Q: What is the starting design, and how does it sit on its target?

A: It is an antibody Fv against a DUF192 domain-containing protein from Pseudomonadota. All structures and binding outcomes here are computed predictions, not measurements.

Target: MLAAAGMAAVAGAQIAPIEDLTRFPRAVVEIETRDRVHRFDVRIADTPARQAQGLMFVRDLPADEGMLFVHEKPRPVSMWMKNTYIELDMLFAGADGRIVHIAERARPHSLDTIGTDVPVAAVLEIRGGEVERRGIRVGDRLEWRRVE

Starting design: VH: DVQLQESGPSLVKPSQTLSLTCSVTGDSISGIRWSWIRKFPGNRLEYMGYVNSFGNPYYNPSLKSRISITRDTSKNQYYLDLNSVTTEDTATYYCANRAGYYWGQGTLVTVSA VL: DIVLTQSPATLSVTPGNSVSLSCRASQSVDDRLHWYQQKSHESPRLLIKYASESESGIPSRFSGSGSGTDFTLSINSVETEDFGMYFCQQTLSPPFTFGGGTKLEIK

Predicted structure:
């Protein structure tokens, strides 16, 4: 189950985060673009519960921070903006770290599903507009390392 | 501004390990990926592998059982070890930043009895 | 591995004429295709990155085009300093393979 796997989602009324984000593991993500390497300090959504929560209820996200959703086995994933207050860019990466799909400026509170049919191993969510500002494109390579 | 310089032996005997050093000046090696590439007689280039910004290597599968790429960020150097060499490993060896944007001077290594 | 096939293997040209060098990939590499020049006794020099973006300091007579599987390096009005080897490289999927090269030589 991912942050938008609608079938397993409880209909309705989650009005607060299930888990304090400070308990999520930390990582550094680096994305190599044509001009430079971009670095993000992220929290890792590595369990179904954390993935279902994602960045829900977050009201402020620094431009160099985000959330990395990781899957033990690559698969098609669906994301949504349920209970999400801020615009997000979503970067979908395959097992080799190559970004295969980007959804820019996902609309807050939208229940529309966002995803790709291609198997992915990770999804990075960052502040909306950062993909454009940084020149990140499909085909750029995303690598990450757990910090703690 | 970034400069790369390969160093190591110019002659290695068959079955030995070829060991090379790339010394980098003008930037830190910890922030991007760094590659080893070789050029055989006859102008064929082979991508050997890299070490990434986190210190993790990638090896060309054609060399996987024989190759090791490591780094030492305190010396701003990264290294190539190629085990069990044969005369077919005779080539000019280059270090390069990223996947091959800027190259070192290159060092010819001859494998001969 | 993604195979890059360069043609022709050798291209003889009179200075002042224009030429085109071909690089064909065995599968799509999108625009992750780069061109290098290597003169005798020198290291390869990056000319064009991402299929068509000229590297800083490269003469404007060099240009690149193409995407997917079919790429071209063009040299308008070849100069005597341009003779040497030209290689393409893909960087979409490791190993980041090179083409076999085109030798540009004086006719």
């Amino acid at each position: 189950m991912l942050a938008a796997a609608g079938m397993a989602a409880v209909a309705g009324a989650q009005i607060a985060p299930i888990e304090d984000l400070t308990r999520f593991p930390r990582a550094v993500v680096e994305i190599e673009t044509r001009d430079r390497v971009h670095r993000f300090d992220v929290r890792i959504a590595d369990t179904p519960a954390r993935q279902a929560q994602g960045l829900m209820f977050v009201r402020d996200l620094p431009a160099d921070e985000g959330m990395l959703f990781v899957h033990e086995k690559p698969r098609p994933v669906s994301m949504w903006m349920k209970n999400t207050y801020i615009e997000l860019d979503m970067l979908f990466a395959g097992a080799d770290g190559r970004i295969v799909h980007i959804a820019e400026r996902a609309r807050p509170h939208s229940l529309d599903t966002i995803g790709t049919d291609v198997p992915v191993a990770a999804v990075l969510e960052i502040r909306g507009g950062e993909v454009e500002r940084r020149g990140i494109r499909v085909g750029d390579r995303l690598e990450w390392r757990r910090v703690e | 501004d970034v400069q790369l310089q390969e160093s190591g032996p110019s002659l290695v005997k068959p079955s030995q390990t070829l060991s090379l050093t790339c010394s980098v000046t003008g930037d830190s090696i910890s922030g991007i990926r760094w590659s080893w590439i070789r050029k055989f007689p006859g102008n064929r280039l082979e991508y050997m592998g890299y070490v990434n910004s986190f210190g993790n290597p990638y090896y060309n599968p054609s060399l996987k059982s024989r190759i090791s790429i490591t780094r030492d960020t305190s010396k701003n150097q990264y290294y190539l070890d190629l085990n069990s060499v044969t005369t077919e490993d005779t080539a000019t060896y280059y270090c390069a930043n990223r996947a091959g944007y800027y190259w070192g001077q290159g060092t010819l290594v001859t494998v001969s009895a | 591995d993604i195979v890059l096939t360069q043609s022709p293997a050798t291209l003889s040209v009179t200075p002042g004429n224009s030429v085109s060098l071909s690089c064909r990939a065995s599968q799509s590499v999108d625009d992750r295709l780069h061109w290098y020049q290597q003169k005798s006794h020198e290291s390869p020099r990056l000319l064009i990155k991402y299929a068509s973006e000229s590297e800083s300091g490269i003469p404007s007579r060099f240009s690149g085009s193409g995407s997917g599987t079919d790429f071209t390096l063009s040299i308008n009005s070849v100069e005597t300093e341009d003779f040497g080897m030209y290689f393409c490289q893909q960087t979409l999927s490791p190993p980041f393979t090179f083409g076999g090269g085109t030798k540009l030589e004086i006719k």

Numbering runs sequentially along each chain, without an antibody scheme. The Fv covers a charged patch of strands and loops. Heavy-chain R33 and R98 pair with target E32, R33 also reaches target E143, and heavy-chain F54 rests against the strands. Light-chain D31, R32 and E53 form salt bridges with target R137, D140 and R34, respectively.

Q: How does light-chain R32N fare against the starting design?

A: Far worse, by prediction, with no reliable pose. In CDR-L1, R32 pairs with target D140, hydrogen-bonds to the V138 backbone and lies against G139. Asparagine is neutral and probably too short to replace it.

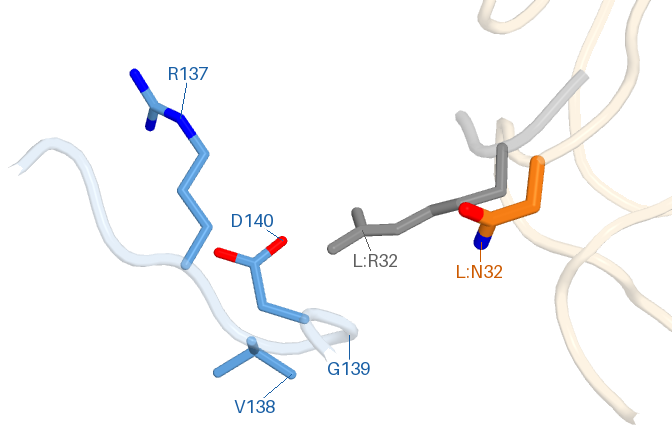
Light-chain R32N near target R137 to D140, with the old side chain gray, the new one orange and target residues blue. Each close-up shows one of several predicted models, with close polar atoms joined by dashes; the text follows the consensus of the predictions, so the two can differ.

Q: Do light-chain R32T and Y50A together make the Fv stickier?

A: No, it is predicted to be far less sticky, and its placement is uncertain. Threonine cannot form the salt bridge to target D140, and alanine removes the CDR-L2 ring that lies against target R34. Either loss could be responsible.

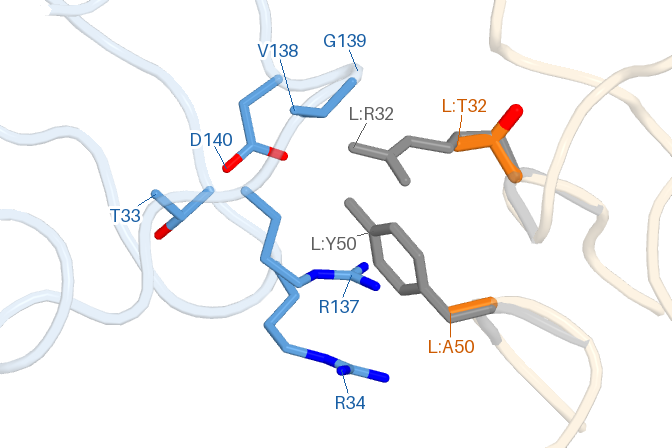
Light-chain R32T and Y50A, laid onto the earlier pose near target R34 and R137 to D140.

Q: Is the light-chain P94L design predicted to bind more strongly?

A: No, it appears comparable. In CDR-L3, leucine touches target R141 as proline does, suggesting either nonpolar side chain serves. Heavy-chain Y50 gains a hydrogen bond to target E143 without evident benefit.

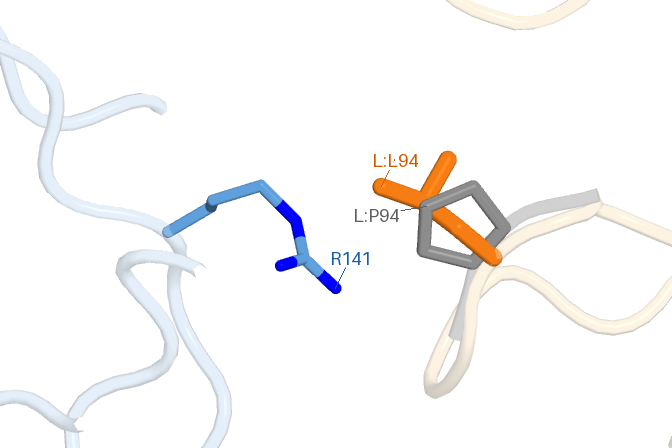
Light-chain P94L beside target R141.

Q: Does light-chain Y50F strengthen, weaken or preserve binding?

A: It weakens it greatly, by this estimate. Phenylalanine still lies against target R34, so the contacts do not explain the drop. The missing hydroxyl may matter in these polar surroundings.

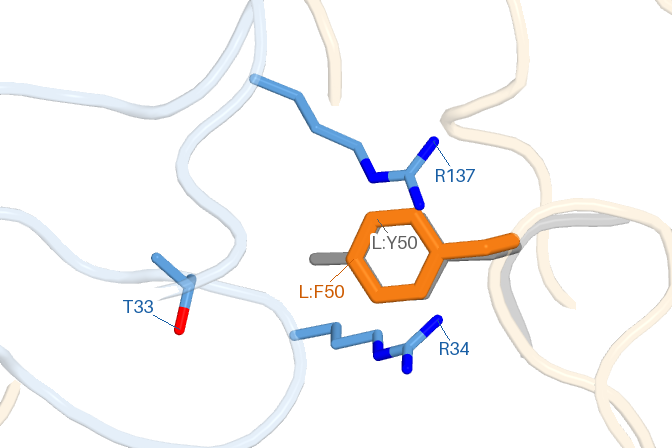
Light-chain Y50F near target T33, R34 and R137.

Q: Does binding rise after heavy-chain F54Y?

A: No, predicted binding falls sharply, and no dependable pose emerges. F54, in CDR-H2, nestles against target V28, E30, E143, W144 and R145. An added hydroxyl may crowd that spot or be buried without a partner.

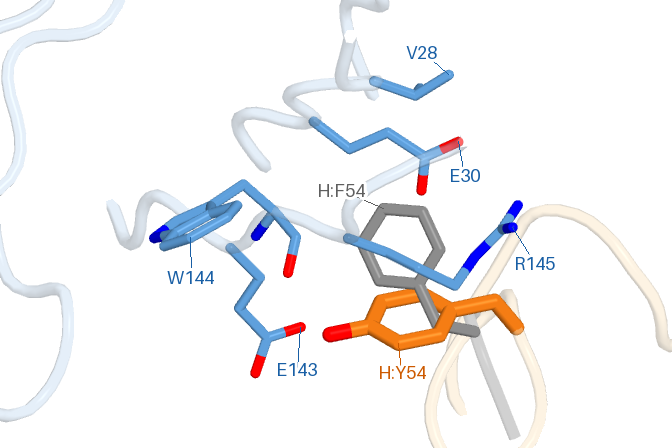
Heavy-chain F54Y, laid onto the earlier pose among target V28, E30 and E143 to R145.

Q: How does light-chain Y50D fare?

A: Far worse in the prediction, without a settled pose. Aspartate might seem a natural partner for target R34, but it gives up tyrosine's broad face. With phenylalanine also scoring poorly, both ring and hydroxyl seem to matter. The starting design remains the current lead.

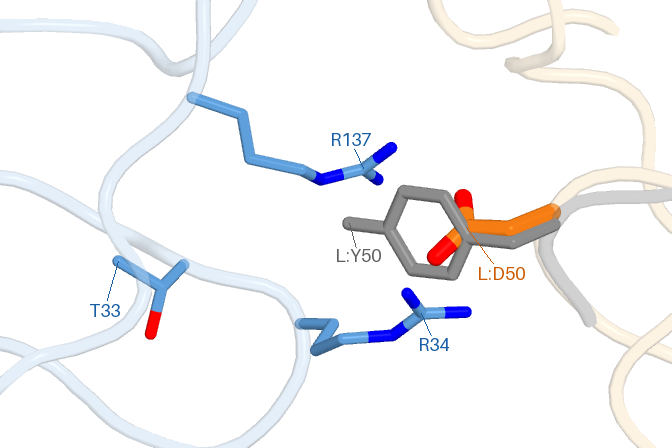
Light-chain Y50D, laid onto the earlier pose near target T33, R34 and R137.

Q: Does heavy-chain F54L with light-chain F96Y make it stickier?

A: Yes, it is predicted to be stickier, and becomes the current lead. Leucine keeps phenylalanine's contacts except target E143, and its backbone hydrogen-bonds to target R145. In CDR-L3, Y96 grazes target R141, where F96 has no lasting contact.

Heavy-chain R33 gains a salt bridge to target E30, packing against E32 and a hydrogen bond to the R141 backbone, while heavy-chain N52 stops packing against target E143. The better-engaged arginine may explain the gain, but neither change can be credited alone.

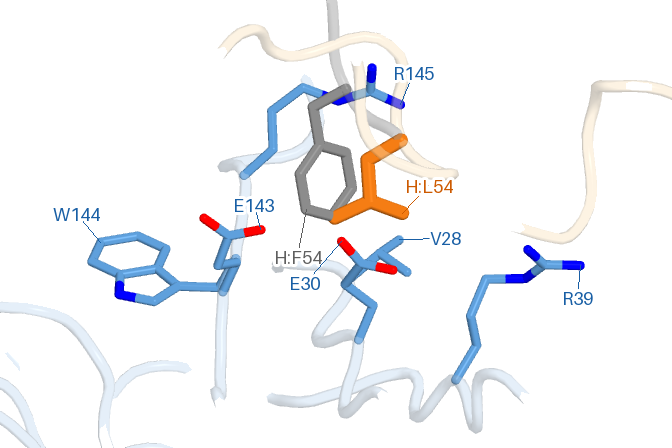
Heavy-chain F54L among target V28, E30, R39 and E143 to R145.

Q: Is heavy-chain G31N predicted to bind more strongly than the current lead?

A: Yes, it appears to, and the change is carried forward. Glycine and asparagine both merely brush target V37 and R39, so the contacts offer no explanation. Asparagine might steady CDR-H1, being less flexible.

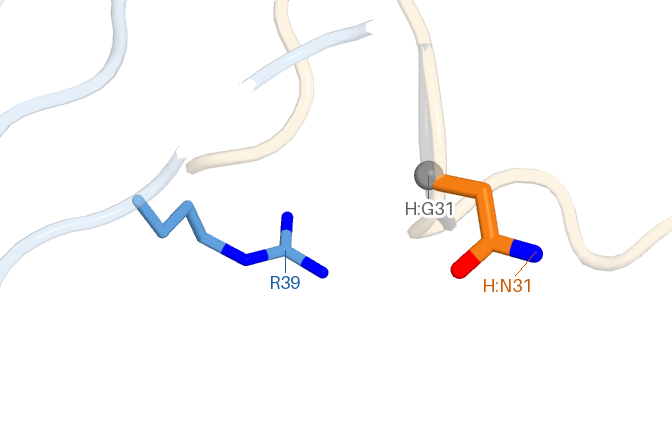
Heavy-chain G31N near target R39.

Q: What is your estimate for heavy-chain R33H with N52R?

A: Predicted binding weakens greatly, and the pose becomes unreliable. R33 bridges target E30, E32 and E143, while N52 touches E30 and hydrogen-bonds to E143. Histidine is shorter and mostly neutral, and a bulky arginine at 52 may not fit despite the nearby acids. Their effects cannot be separated.

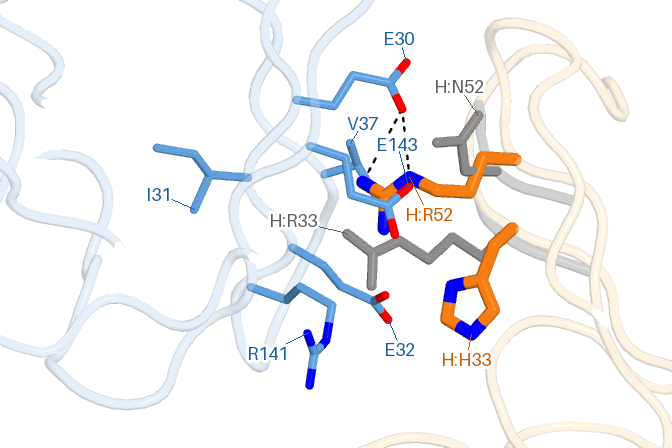
Heavy-chain R33H and N52R near target E30, E32, R141 and E143.

Q: Does binding rise after heavy-chain A99P?

A: No, it is predicted to fall. Neither residue holds a contact with the target, so the cause is presumably indirect. Proline may distort CDR-H3 beside heavy-chain R98, which pairs with target E32.

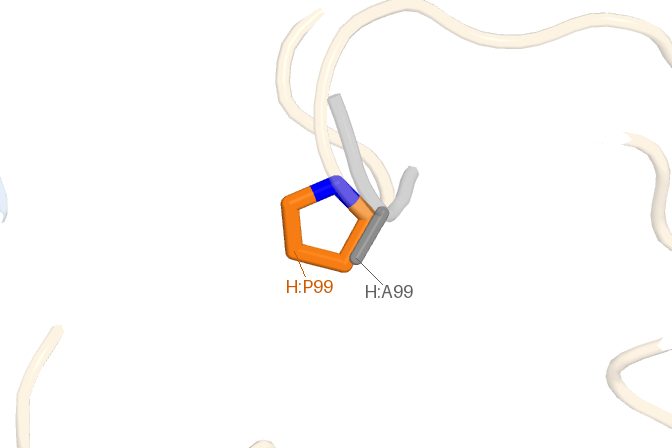
Heavy-chain A99P, with no target residue close enough to be drawn.

Q: How does heavy-chain I32T fare against the current lead?

A: It fares better in the prediction and takes the lead. In CDR-H1, isoleucine presses against target V37, whereas threonine only skims it. Heavy-chain Y101 gains a hydrogen bond to the target R34 backbone, so the smaller side chain may let neighboring loops settle closer.

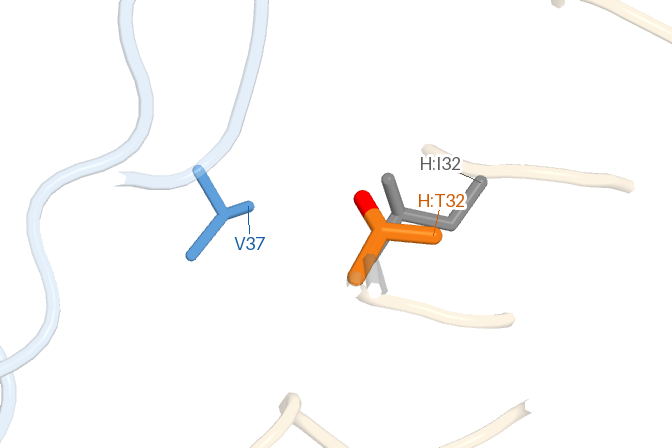
Heavy-chain I32T beside target V37.

Q: Do heavy-chain S53P and light-chain D31L make it stickier?

A: No, far less sticky by prediction, with no trustworthy placement. In the current lead, S53 hydrogen-bonds to target E30 and R39, and D31 pairs with target R34 and R137. Proline lacks both a hydroxyl and a backbone NH, and leucine has no charge. Either could account for the drop.

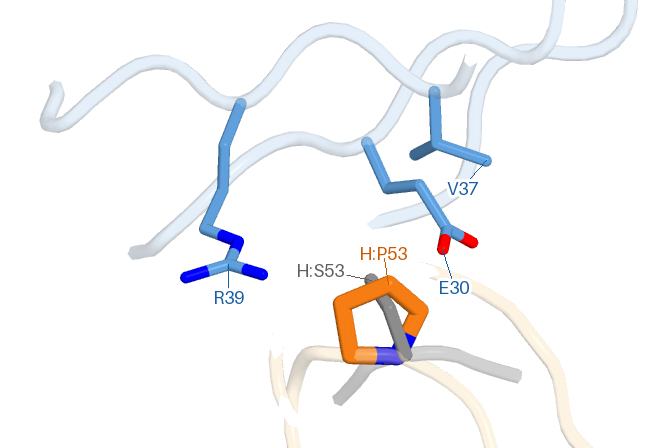
Heavy-chain S53P near target E30, V37 and R39.

Q: Is heavy-chain L54F, restoring the original residue, predicted to bind more strongly?

A: No, it appears comparable, so leucine stays. Phenylalanine regains target E143 and keeps the backbone bond to R145, but heavy-chain R33 and S53 lose their hydrogen bonds to target R141 and R39, respectively. Either hydrophobic residue seems to suit. This hints that light-chain F96Y contributes to the earlier gain, though it is never tested alone.

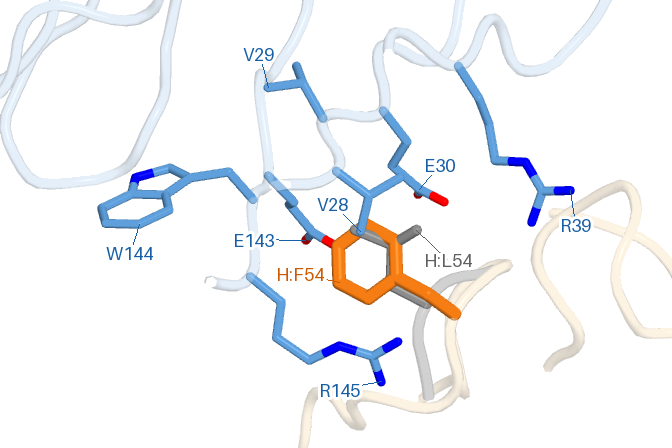
Heavy-chain L54F among target V28, E30, R39 and E143 to R145.

Q: Does light-chain E53R strengthen, weaken or preserve binding?

A: It preserves it, by this estimate, and is not kept. In CDR-L2, the salt bridge to target R34 gives way to arginine lying against arginine. Light-chain D31 also loses its pairing with target R34, and heavy-chain S53 its bond to target R39. The new packing may compensate, or these links may contribute little.

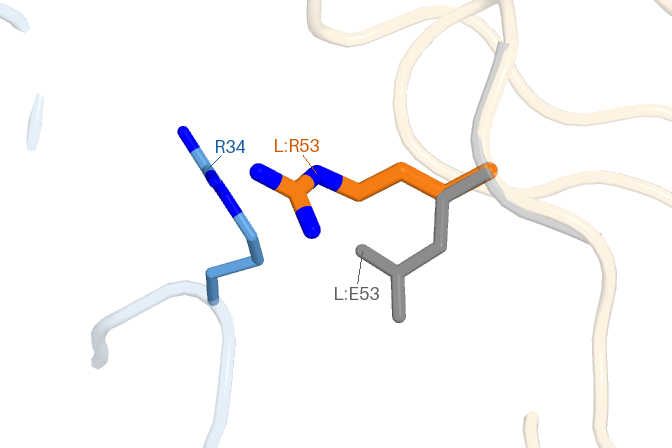
Light-chain E53R beside target R34.

Q: Does binding rise after light-chain S93T?

A: No, predicted binding stays flat, and serine remains. In CDR-L3, serine grazes target R141, and threonine also brushes target R98. Heavy-chain R33 loses its bond to the target R141 backbone. This peripheral position seems to tolerate the extra methyl.

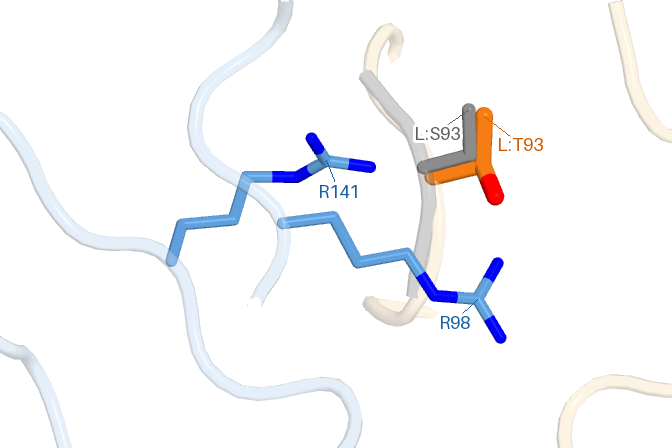
Light-chain S93T near target R98 and R141.

Q: Which design is best overall?

A: The one combining heavy-chain G31N, I32T and F54L with light-chain F96Y. It has a confident modelled interface and is predicted to bind far better than the start.

Final design: VH: DVQLQESGPSLVKPSQTLSLTCSVTGDSISNTRWSWIRKFPGNRLEYMGYVNSLGNPYYNPSLKSRISITRDTSKNQYYLDLNSVTTEDTATYYCANRAGYYWGQGTLVTVSA VL: DIVLTQSPATLSVTPGNSVSLSCRASQSVDDRLHWYQQKSHESPRLLIKYASESESGIPSRFSGSGSGTDFTLSINSVETEDFGMYFCQQTLSPPYTFGGGTKLEIK

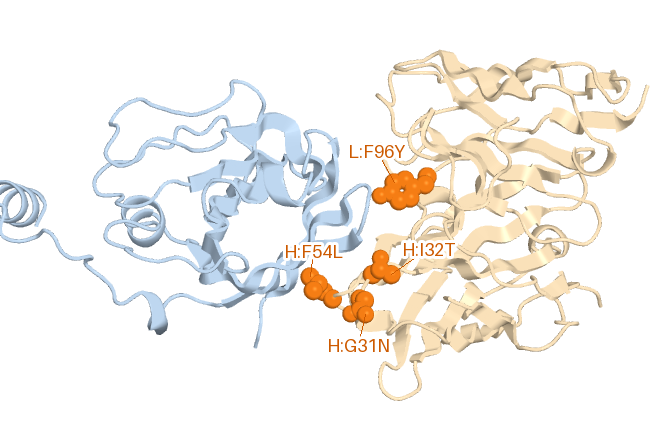
The final complex, with the target pale blue, the binder pale orange and side chains differing from the start as orange spheres.

Q: What does this target want from a binder?

A: The predictions favor arginines facing its acids: heavy-chain R33 at target E30, E32 and E143, heavy-chain R98 at target E32, and light-chain R32 at target D140. They favor leucine or phenylalanine at heavy-chain 54, and tyrosine at light-chain 50 against target R34. Heavy-chain N52 and S53 and light-chain D31 supply polar links that seem worth keeping, though they are changed only alongside other residues.

Near the edge, the predictions favor asparagine and threonine at heavy-chain 31 and 32, and possibly tyrosine at light-chain 96. Light-chain 53, 93 and 94 tolerate the changes tried. The predictions argue against short neutral residues at light-chain 32, replacing light-chain Y50, tyrosine at heavy-chain 54 and proline at heavy-chain 99.